Scientist: The target is an HPt domain-containing protein from Paenibacillus: MSMSQADKEKRMKEIVAKTKRLFLQDADRRAAELNERIASWRSRLPGHDAETANGLGDGLYRFAHTLKGVALTVGCDRLHRLSEAADSYSIQHLDAWTEDSLLQMISYIEELFTGLRGELQAEGLI

The starting antibody Fv, numbered sequentially along its heavy (H:) and light (L:) chains, is: VH: QVQLQQSGDDLVKPGASVKLSCKASGYTFTDDPIDWIKQRPGQGLEWIGRIKTKSGITYYNEIFKGKATLTVDISSSTAYIQLSSLSSEDSAVYFCARESYDTGEMDYWGQGTSVTVSS VL: DIQMTQSPASLSASVGETVTITCRTSGDFSFELAWYQQKQGKSPQLLVYNVITLADGVPSRFSGSGSVTQYTLKISSLQPEDFGNYYCQHFENQTITFGGGTKVEIK

Predicted complex (target, then binder):
Amino acid sequence: MSMSQADKEKRMKEIVAKTKRLFLQDADRRAAELNERIASWRSRLPGHDAETANGLGDGLYRFAHTLKGVALTVGCDRLHRLSEAADSYSIQHLDAWTEDSLLQMISYIEELFTGLRGELQAEGLI
Amino acid sequence: QVQLQQSGDDLVKPGASVKLSCKASGYTFTDDPIDWIKQRPGQGLEWIGRIKTKSGITYYNEIFKGKATLTVDISSSTAYIQLSSLSSEDSAVYFCARESYDTGEMDYWGQGTSVTVSS
Amino acid sequence: DIQMTQSPASLSASVGETVTITCRTSGDFSFELAWYQQKQGKSPQLLVYNVITLADGVPSRFSGSGSVTQYTLKISSLQPEDFGNYYCQHFENQTITFGGGTKVEIK
């Protein structure tokens, strides 16, 4: 029994909406983990070694890069723009993070966290 | 265009070692990790490990620690896997693959190298 | 350590049918999940990444989706070239896990 065009469109909208909510919830959990790591890293400034800086920087890169790919697909335009900015900055610093470049990356990431909270609120998830 | 060209098939004796190669072209080799995957005849895909090509940092599936060693030669854009103490269980096709952006999805695969262990 | 359970292990379907393959993990939902197709004697090919994103050149009859701890690959209007093996793949803590595979055969 074939579905009407209106029924097919309604079902697709429901699937996309559910996928977007799962994306935002996954991103929120990852953001909470990264906030703890950022706070821990900040508490030990100045004088972190390169290995510690690279560990955090790579984690921030992975968060931004994953959000960039998924946000575009689920239609979160602001998250896509914010994650693209963080992603573009981080690519220049992979395996070469310094205290200064990491602080700048954290600034991009904190802006992305703010955008994420806005999307979570809009979806009634917080 | 991205290509991963793997070394030719090998027939080896039990107890020996073999070193397989995966030569990358068409992209900046140090940008993306290389993964290695084992597939026994008629079986599924089994992840062996990954190597971050810029730093040489490796991550292994626990069951392949001590069996497999991943290395790279940046100057030739080539990744290697060495398999030691070969037994019949090591007879398989071995694939190399490029991870896109260090995020786990493997967008380009080599053609595979068949290793056959027989006496 | 994430456990991956892919189902079914095999299925038979006619050309034009819609088939669904599932992959379940022991952890929380994560967008770091991909799907691969492997035809007999060939290398795997990436179909879907980030749960829902089609790789370049992949026909739109393929789609990915997820719920809590279950991920789905759907093949609408199955074509003769679609039979083969399908694998899900999860990435976590710098390590990768493949599902056990699903063999799709033409009925």

Every structure and binding outcome here comes from prediction, with nothing measured.

Is predicted binding lower or higher after H:G104L?

Colleague: Much higher. H:Gly104 in CDR-H3 has no lasting contact with the target. Leucine rests against target Tyr61, Arg62 and His65, and its backbone hydrogen-bonds to Arg62. It probably fills space that glycine leaves empty beside the rings and the arginine's aliphatic stem. CDR-H2 also gains hydrogen bonds to target Leu94 and Asp95. This mutant becomes the parent sequence.

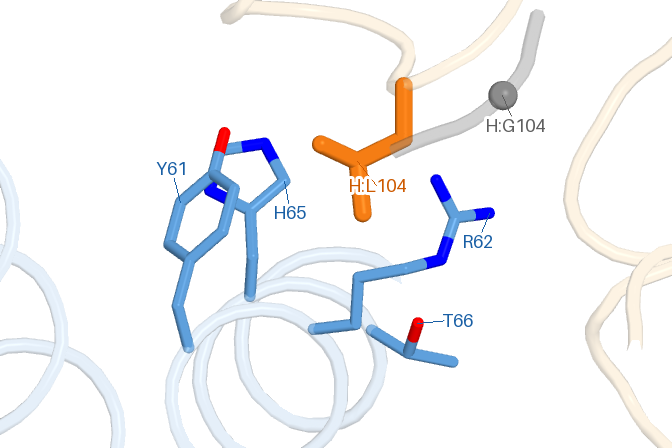
H:G104L beside target Tyr61, Arg62, His65 and Thr66, with the old binder overlaid on the new pose, the old side chain gray, the new one orange and target residues blue. Here and below, any dashes link polar atoms that lie close in one sampled model; the text follows the consensus of the predictions, so the two can differ.

Scientist: Might the H:K54N mutant be expected to bind more poorly?

Colleague: Yes, poorer binding is expected, so the lysine stays. H:Lys54 in CDR-H2 lies against target Asp95 and bonds to it through its backbone, while asparagine only grazes Leu94 and Asp95. Neighboring H:Lys52 and H:Ser55 lose hydrogen bonds to this target loop, although H:Lys52 gains a salt bridge to Asp95. A long, positive side chain may suit this acidic spot better.

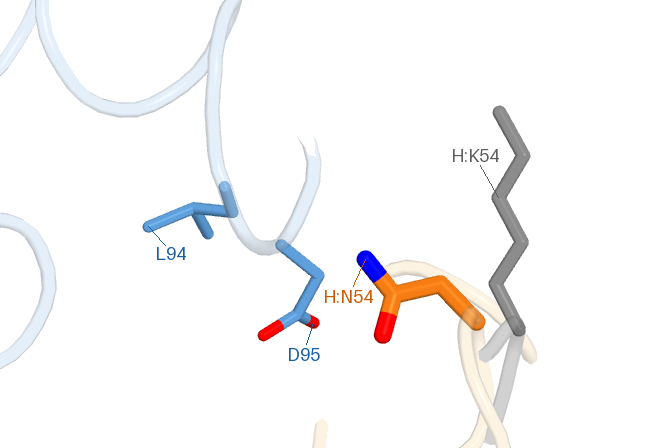
H:K54N beside target Leu94 and Asp95, with the old binder overlaid on the new pose.

Scientist: Is H:D102T/H:L104K/L:F29P an improvement or a regression over the parent sequence?

Colleague: A predicted regression, and it is dropped. H:Thr102 preserves the backbone bond to target His65. H:Lys104 keeps leucine's contacts and adds a hydrogen bond to target Thr66, but brings positive charge close to Arg62. In CDR-L1, L:Pro29 loses phenylalanine's contact with target Leu22 and the backbone bond to Arg29. Either repulsion or the lost CDR-L1 contacts could be responsible.

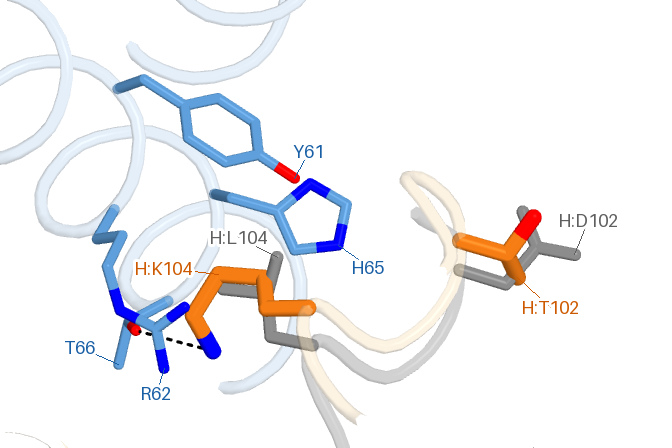
H:L104K and H:D102T with target Tyr61, Arg62, His65 and Thr66.

Scientist: Does L:I52V make predicted binding lower or higher?

Colleague: Neither; it is essentially the same. L:Ile52 in CDR-L2 only brushes target Thr19 and Thr73, and the smaller valine still brushes Thr73, so there seems to be little packing to lose. H:Tyr101 gains a backbone bond to target Tyr61 without evident benefit. The parent sequence stands.

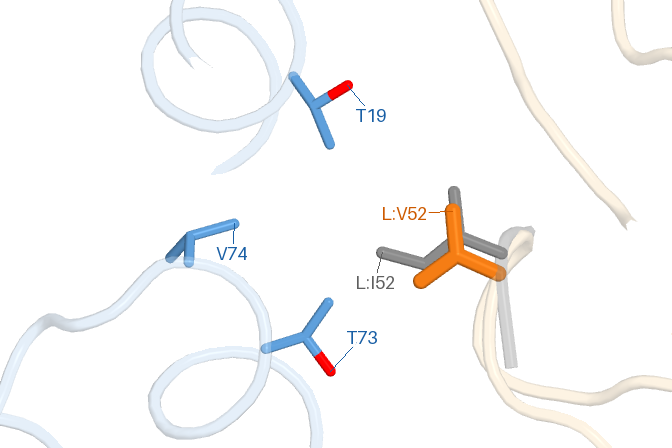
L:I52V with target Thr19, Thr73 and Val74.

Scientist: Should we expect poorer binding from L:D28N?

Colleague: No, predicted binding is similar, and the aspartate stays. L:Asp28 in CDR-L1 sits against target Arg29 and forms a salt bridge with it. Asparagine keeps the contact without the charge, which suggests that this bridge contributes little.

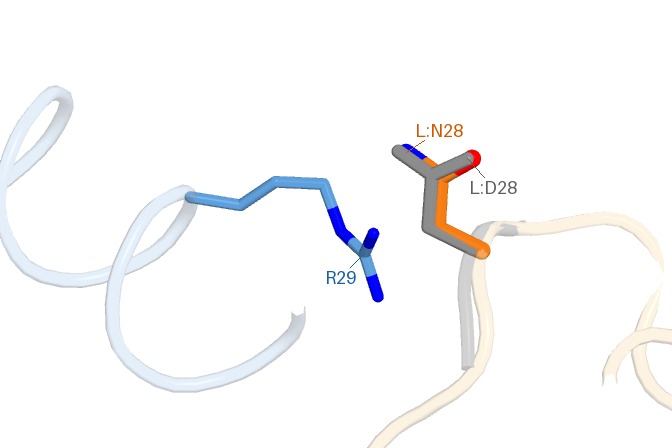
L:D28N with target Arg29.

Scientist: For binding, is H:Y101S/H:L104Y/L:F31L a step forward or back?

Colleague: A step back in the predictions, so it is not kept. H:Tyr101 in CDR-H3 touches target Tyr61, His65, Ile91 and Leu94 and hydrogen-bonds to His65 and Asp87; the small serine holds none of these. H:Tyr104 keeps the backbone bond to target Arg62 but no longer packs against it, and H:Glu99 loses its bridge to that arginine. In CDR-L1, replacing L:Phe31 with leucine retains target Phe23 and Val70 but trades Thr19 and Leu22 for Thr66. Reduced packing is a plausible cause, though no single substitution can be blamed.

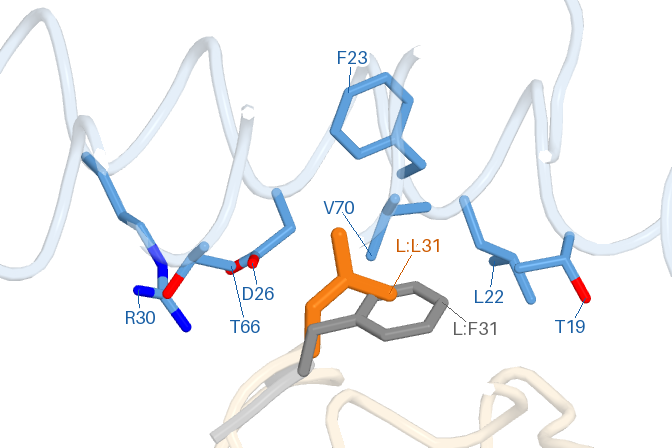
L:F31L with target Thr19, Leu22, Phe23, Asp26, Arg30, Thr66 and Val70.

Scientist: Is modelled binding lower or higher after H:K52I?

Colleague: Far lower, and the lysine is retained. H:Lys52 in CDR-H2 forms a salt bridge with target Asp58, hydrogen-bonds to the Leu94 backbone and leans on Asp95. Isoleucine has no charged or polar tip and scarcely reaches Asp95. H:Lys54 and H:Ser55 also lose their backbone bonds to Asp95, so H:Lys52 appears to anchor the whole loop.

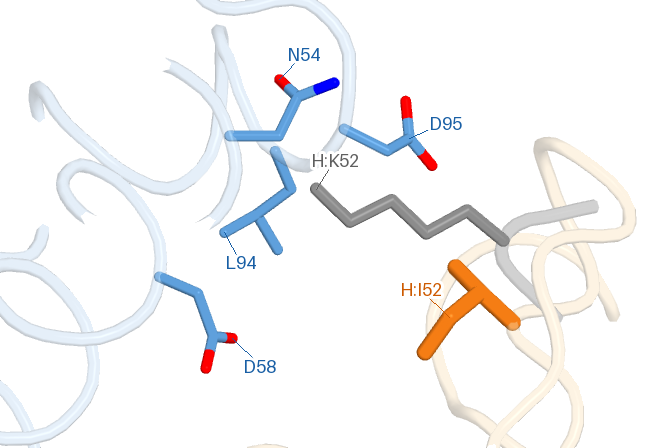
H:K52I with target Asn54, Asp58, Leu94 and Asp95.

Scientist: Might H:K54R/H:I57N/H:Y101L bind more poorly?

Colleague: No, similar binding is expected, and the parent sequence is unchanged. H:Arg54 bonds to the backbone of target Leu94 in place of lysine's Asp95 contacts. H:Asn57 gives up isoleucine's contact with target Ala96 and skims Asp95. H:Leu101 still meets target Tyr61 and Leu94, but loses Ile91 and Asp87. Some other CDR-H2 hydrogen bonds disappear too. Tyrosine thus seems replaceable at H:101, although these substitutions may offset one another.

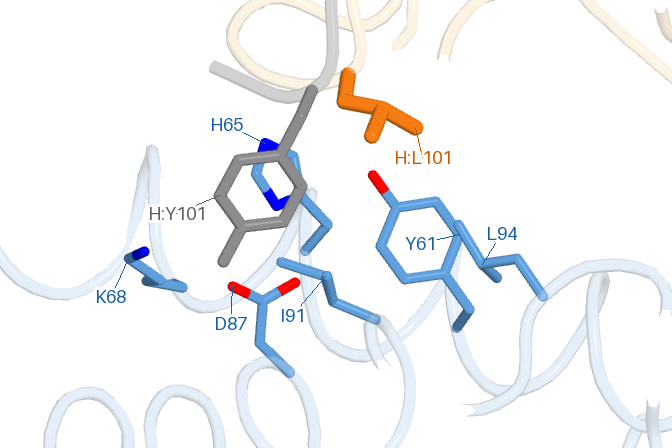
H:Y101L with target Tyr61, His65, Lys68, Asp87, Ile91 and Leu94.

Scientist: Is L:F91N an improvement or a regression?

Colleague: Neither; it is predicted to perform on par and is not adopted. L:Phe91 in CDR-L3 lies against target Arg62, which asparagine hardly reaches, and the like-charged H:Arg50 now sits near Arg62. The ring's contact appears dispensable.

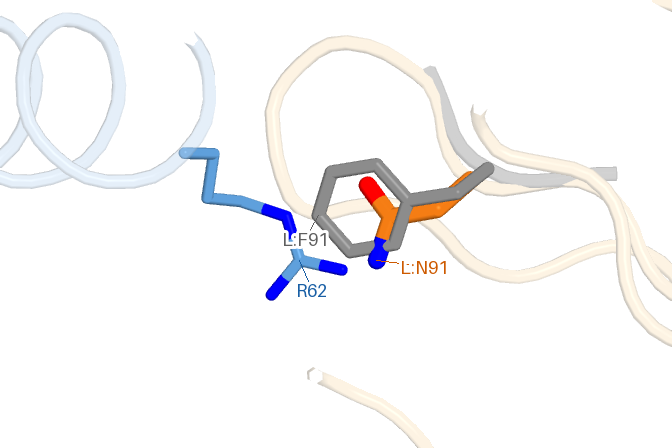
L:F91N with target Arg62.

Scientist: After L:N50Q, is binding lower or higher?

Colleague: It is computed to be about the same, so asparagine stays. Both amides at this CDR-L2 position rest on target Val70, and glutamine's extra methylene finds no new partner.

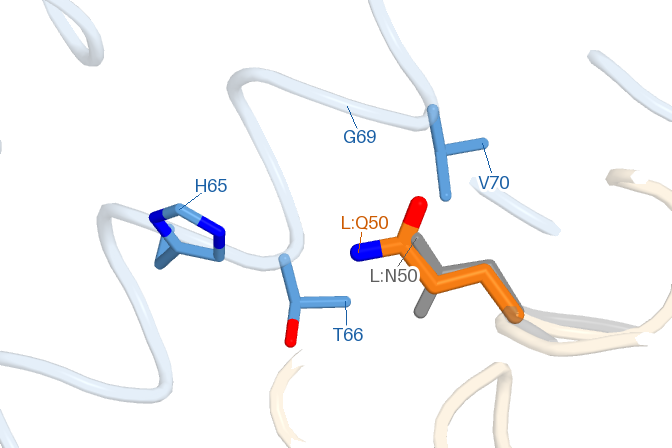
L:N50Q with target His65, Thr66, Gly69 and Val70.

Scientist: Would you expect L:T53F to weaken binding?

Colleague: No, it is predicted to bind better. L:Thr53 in CDR-L2 makes no persistent contact, whereas phenylalanine reaches target Val70 and Thr73. The large ring probably covers their methyl groups, a nonpolar patch on the helix that threonine is too short to use. This mutant is now the parent sequence.

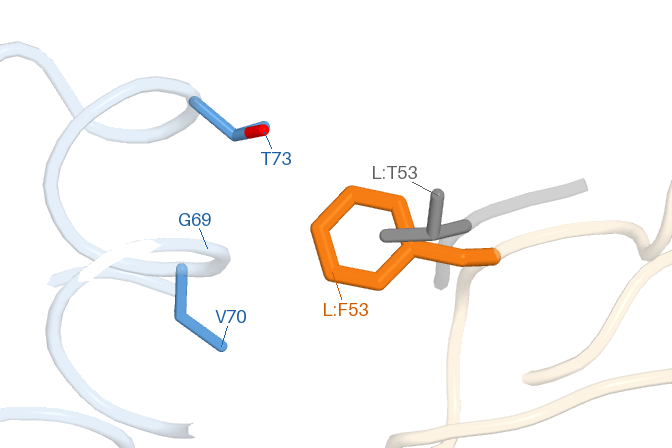
L:T53F with target Gly69, Val70 and Thr73.

Scientist: Is L:F29L a gain or a loss against that parent sequence?

Colleague: A predicted loss, so phenylalanine remains. L:Phe29 contacts target Leu22, and its backbone bonds to Arg29. Leucine loses both interactions and only grazes target Asp26 and Arg29. Packing also lapses between L:Glu32 and target Arg30, and between H:Tyr101 and target Tyr61. Hydrophobicity alone seems insufficient here; the ring's reach probably matters, which also fits the earlier proline mutant.

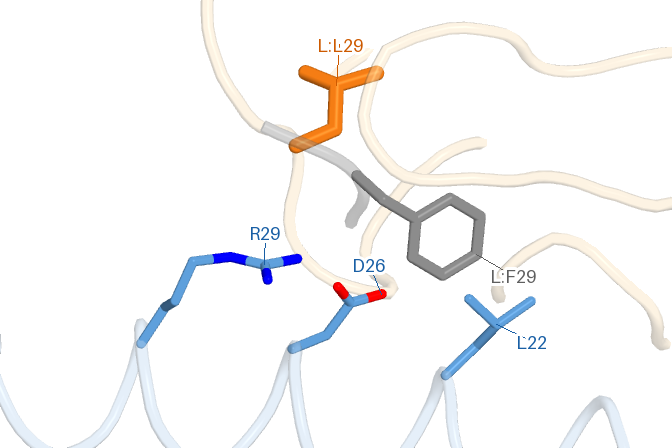
L:F29L with target Leu22, Asp26 and Arg29.

Scientist: Is predicted binding lower or higher with H:K52H/H:L104H/L:S30Y?

Colleague: Much lower, and it is discarded. In the parent sequence, H:Lys52 bridges to target Asp58, H:Leu104 covers Tyr61, Arg62 and His65, and L:Ser30 hydrogen-bonds to Arg30. The mutant cannot be placed reliably on the target, so there are no new contacts to interpret. Losing H:Lys52 is a reasonable suspect given H:K52I, but its share is unknown.

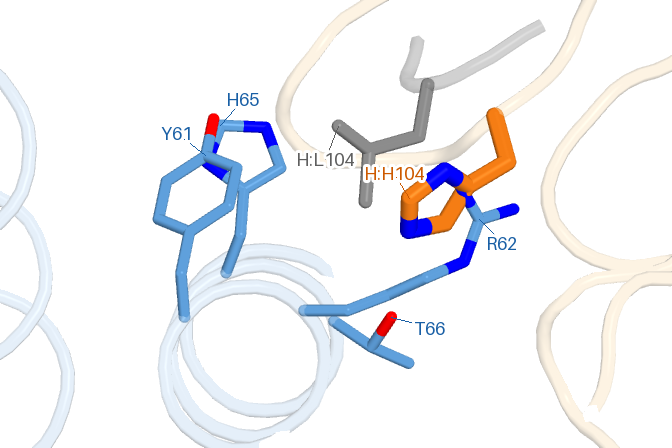
H:L104H beside target Tyr61, Arg62, His65 and Thr66, with the mutant overlaid on the earlier design's pose.

Scientist: Might H:E99L/H:Y101R/L:I52F be expected to bind less well?

Colleague: No, better binding is expected, and it becomes the parent sequence. In CDR-H3, H:Leu99 gives up glutamate's salt bridge to target Arg62 and has no stable contact. H:Arg101 keeps target Leu94 and the backbone bond to His65 but loses Tyr61. L:Phe52, like isoleucine, just brushes target Thr19. Elsewhere, L:Glu32 gains packing and a hydrogen bond with target Thr66, which may help, while H:Arg50 approaches the like-charged Arg62. These contacts do not clearly explain the gain, and no substitution can take the credit alone.

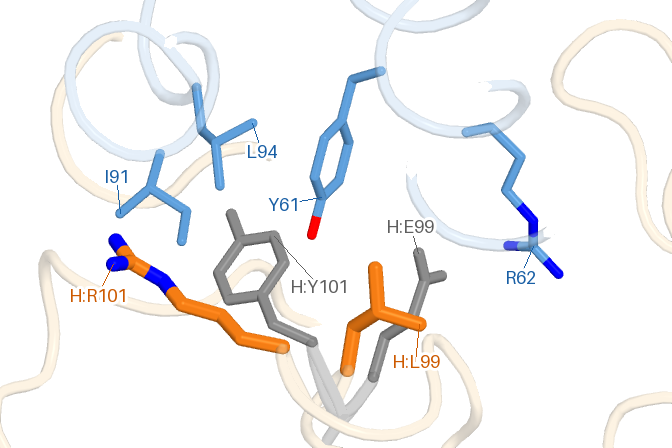
H:Y101R and H:E99L with target Tyr61, Arg62, Ile91 and Leu94.

Scientist: On this background, is L:D28N an improvement or a regression?

Colleague: Neither; predicted binding is on par, and aspartate is kept. Asparagine again loses the salt bridge to target Arg29 while staying against it, reinforcing the inference that the charge is optional.

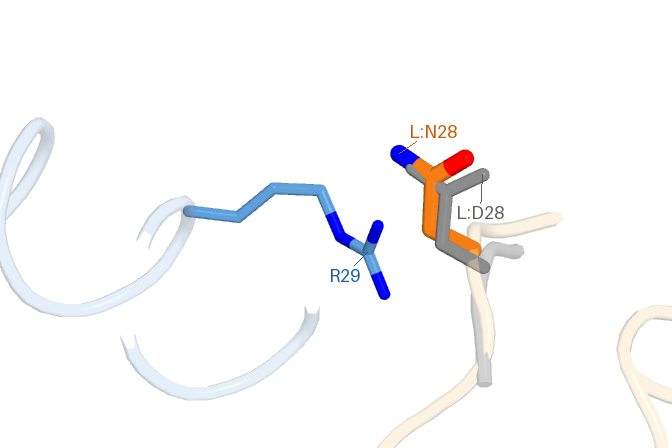
L:D28N with target Arg29.

Scientist: Does L:F52N lower or raise binding?

Colleague: Neither, in the predictions, so the parent sequence holds. The ring's glancing contact with target Thr19 vanishes with asparagine. Together with L:I52V, this suggests that the position lies too near the edge of the interface for size or polarity to matter much.

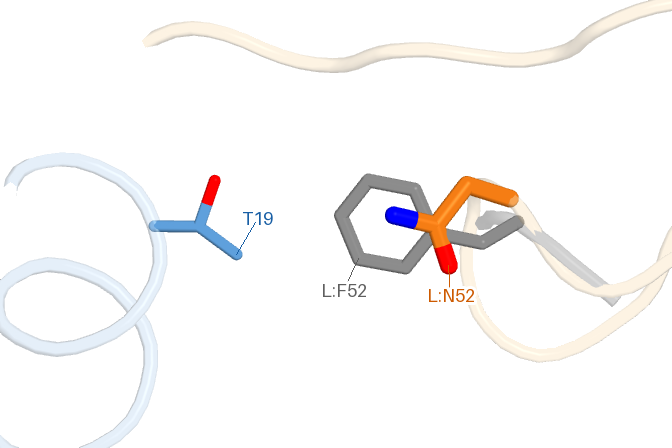
L:F52N with target Thr19.

Scientist: Which design comes out best overall?

Colleague: The one carrying H:E99L/H:Y101R/H:G104L/L:I52F/L:T53F, which has a confidently modelled interface and is predicted to bind far better than the start: VH: QVQLQQSGDDLVKPGASVKLSCKASGYTFTDDPIDWIKQRPGQGLEWIGRIKTKSGITYYNEIFKGKATLTVDISSSTAYIQLSSLSSEDSAVYFCARLSRDTLEMDYWGQGTSVTVSS VL: DIQMTQSPASLSASVGETVTITCRTSGDFSFELAWYQQKQGKSPQLLVYNVFFLADGVPSRFSGSGSVTQYTLKISSLQPEDFGNYYCQHFENQTITFGGGTKVEIK

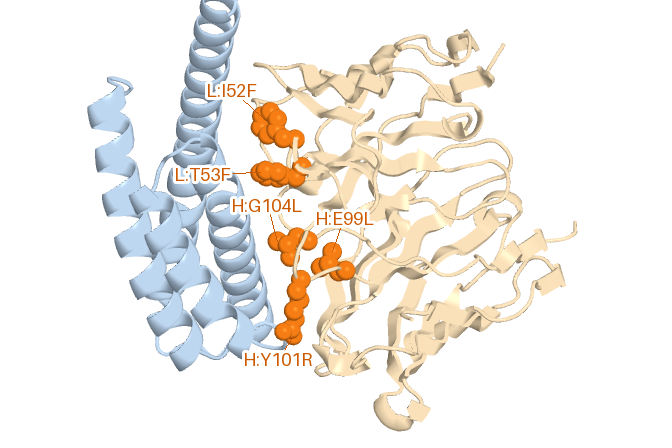
The whole final complex, with the target pale blue, the binder pale orange and side chains that differ from the start as orange spheres.

Scientist: What does this target want from a binder?

Colleague: The predictions favor hydrophobic side chains that reach its helical surface: leucine at H:104 against target Tyr61, Arg62 and His65, phenylalanine at L:53 over Val70 and Thr73, and phenylalanine at L:29 beside Leu22. L:Phe31 covers target Phe23 and Val70, though its contribution is never isolated. They also favor positive charge facing target Asp58 and Asp95, above all H:Lys52, supported by lysine or perhaps arginine at H:54.

H:Leu99, H:Arg101 and L:Phe52 are supported only as a set, and L:28, L:50, L:52 and L:91 tolerate the single substitutions tried. The predictions argue against removing H:Lys52, shortening H:Lys54 to asparagine or taking the ring from L:Phe29. Lysine, tyrosine and histidine at H:104 also warrant caution, though each appears only alongside other substitutions.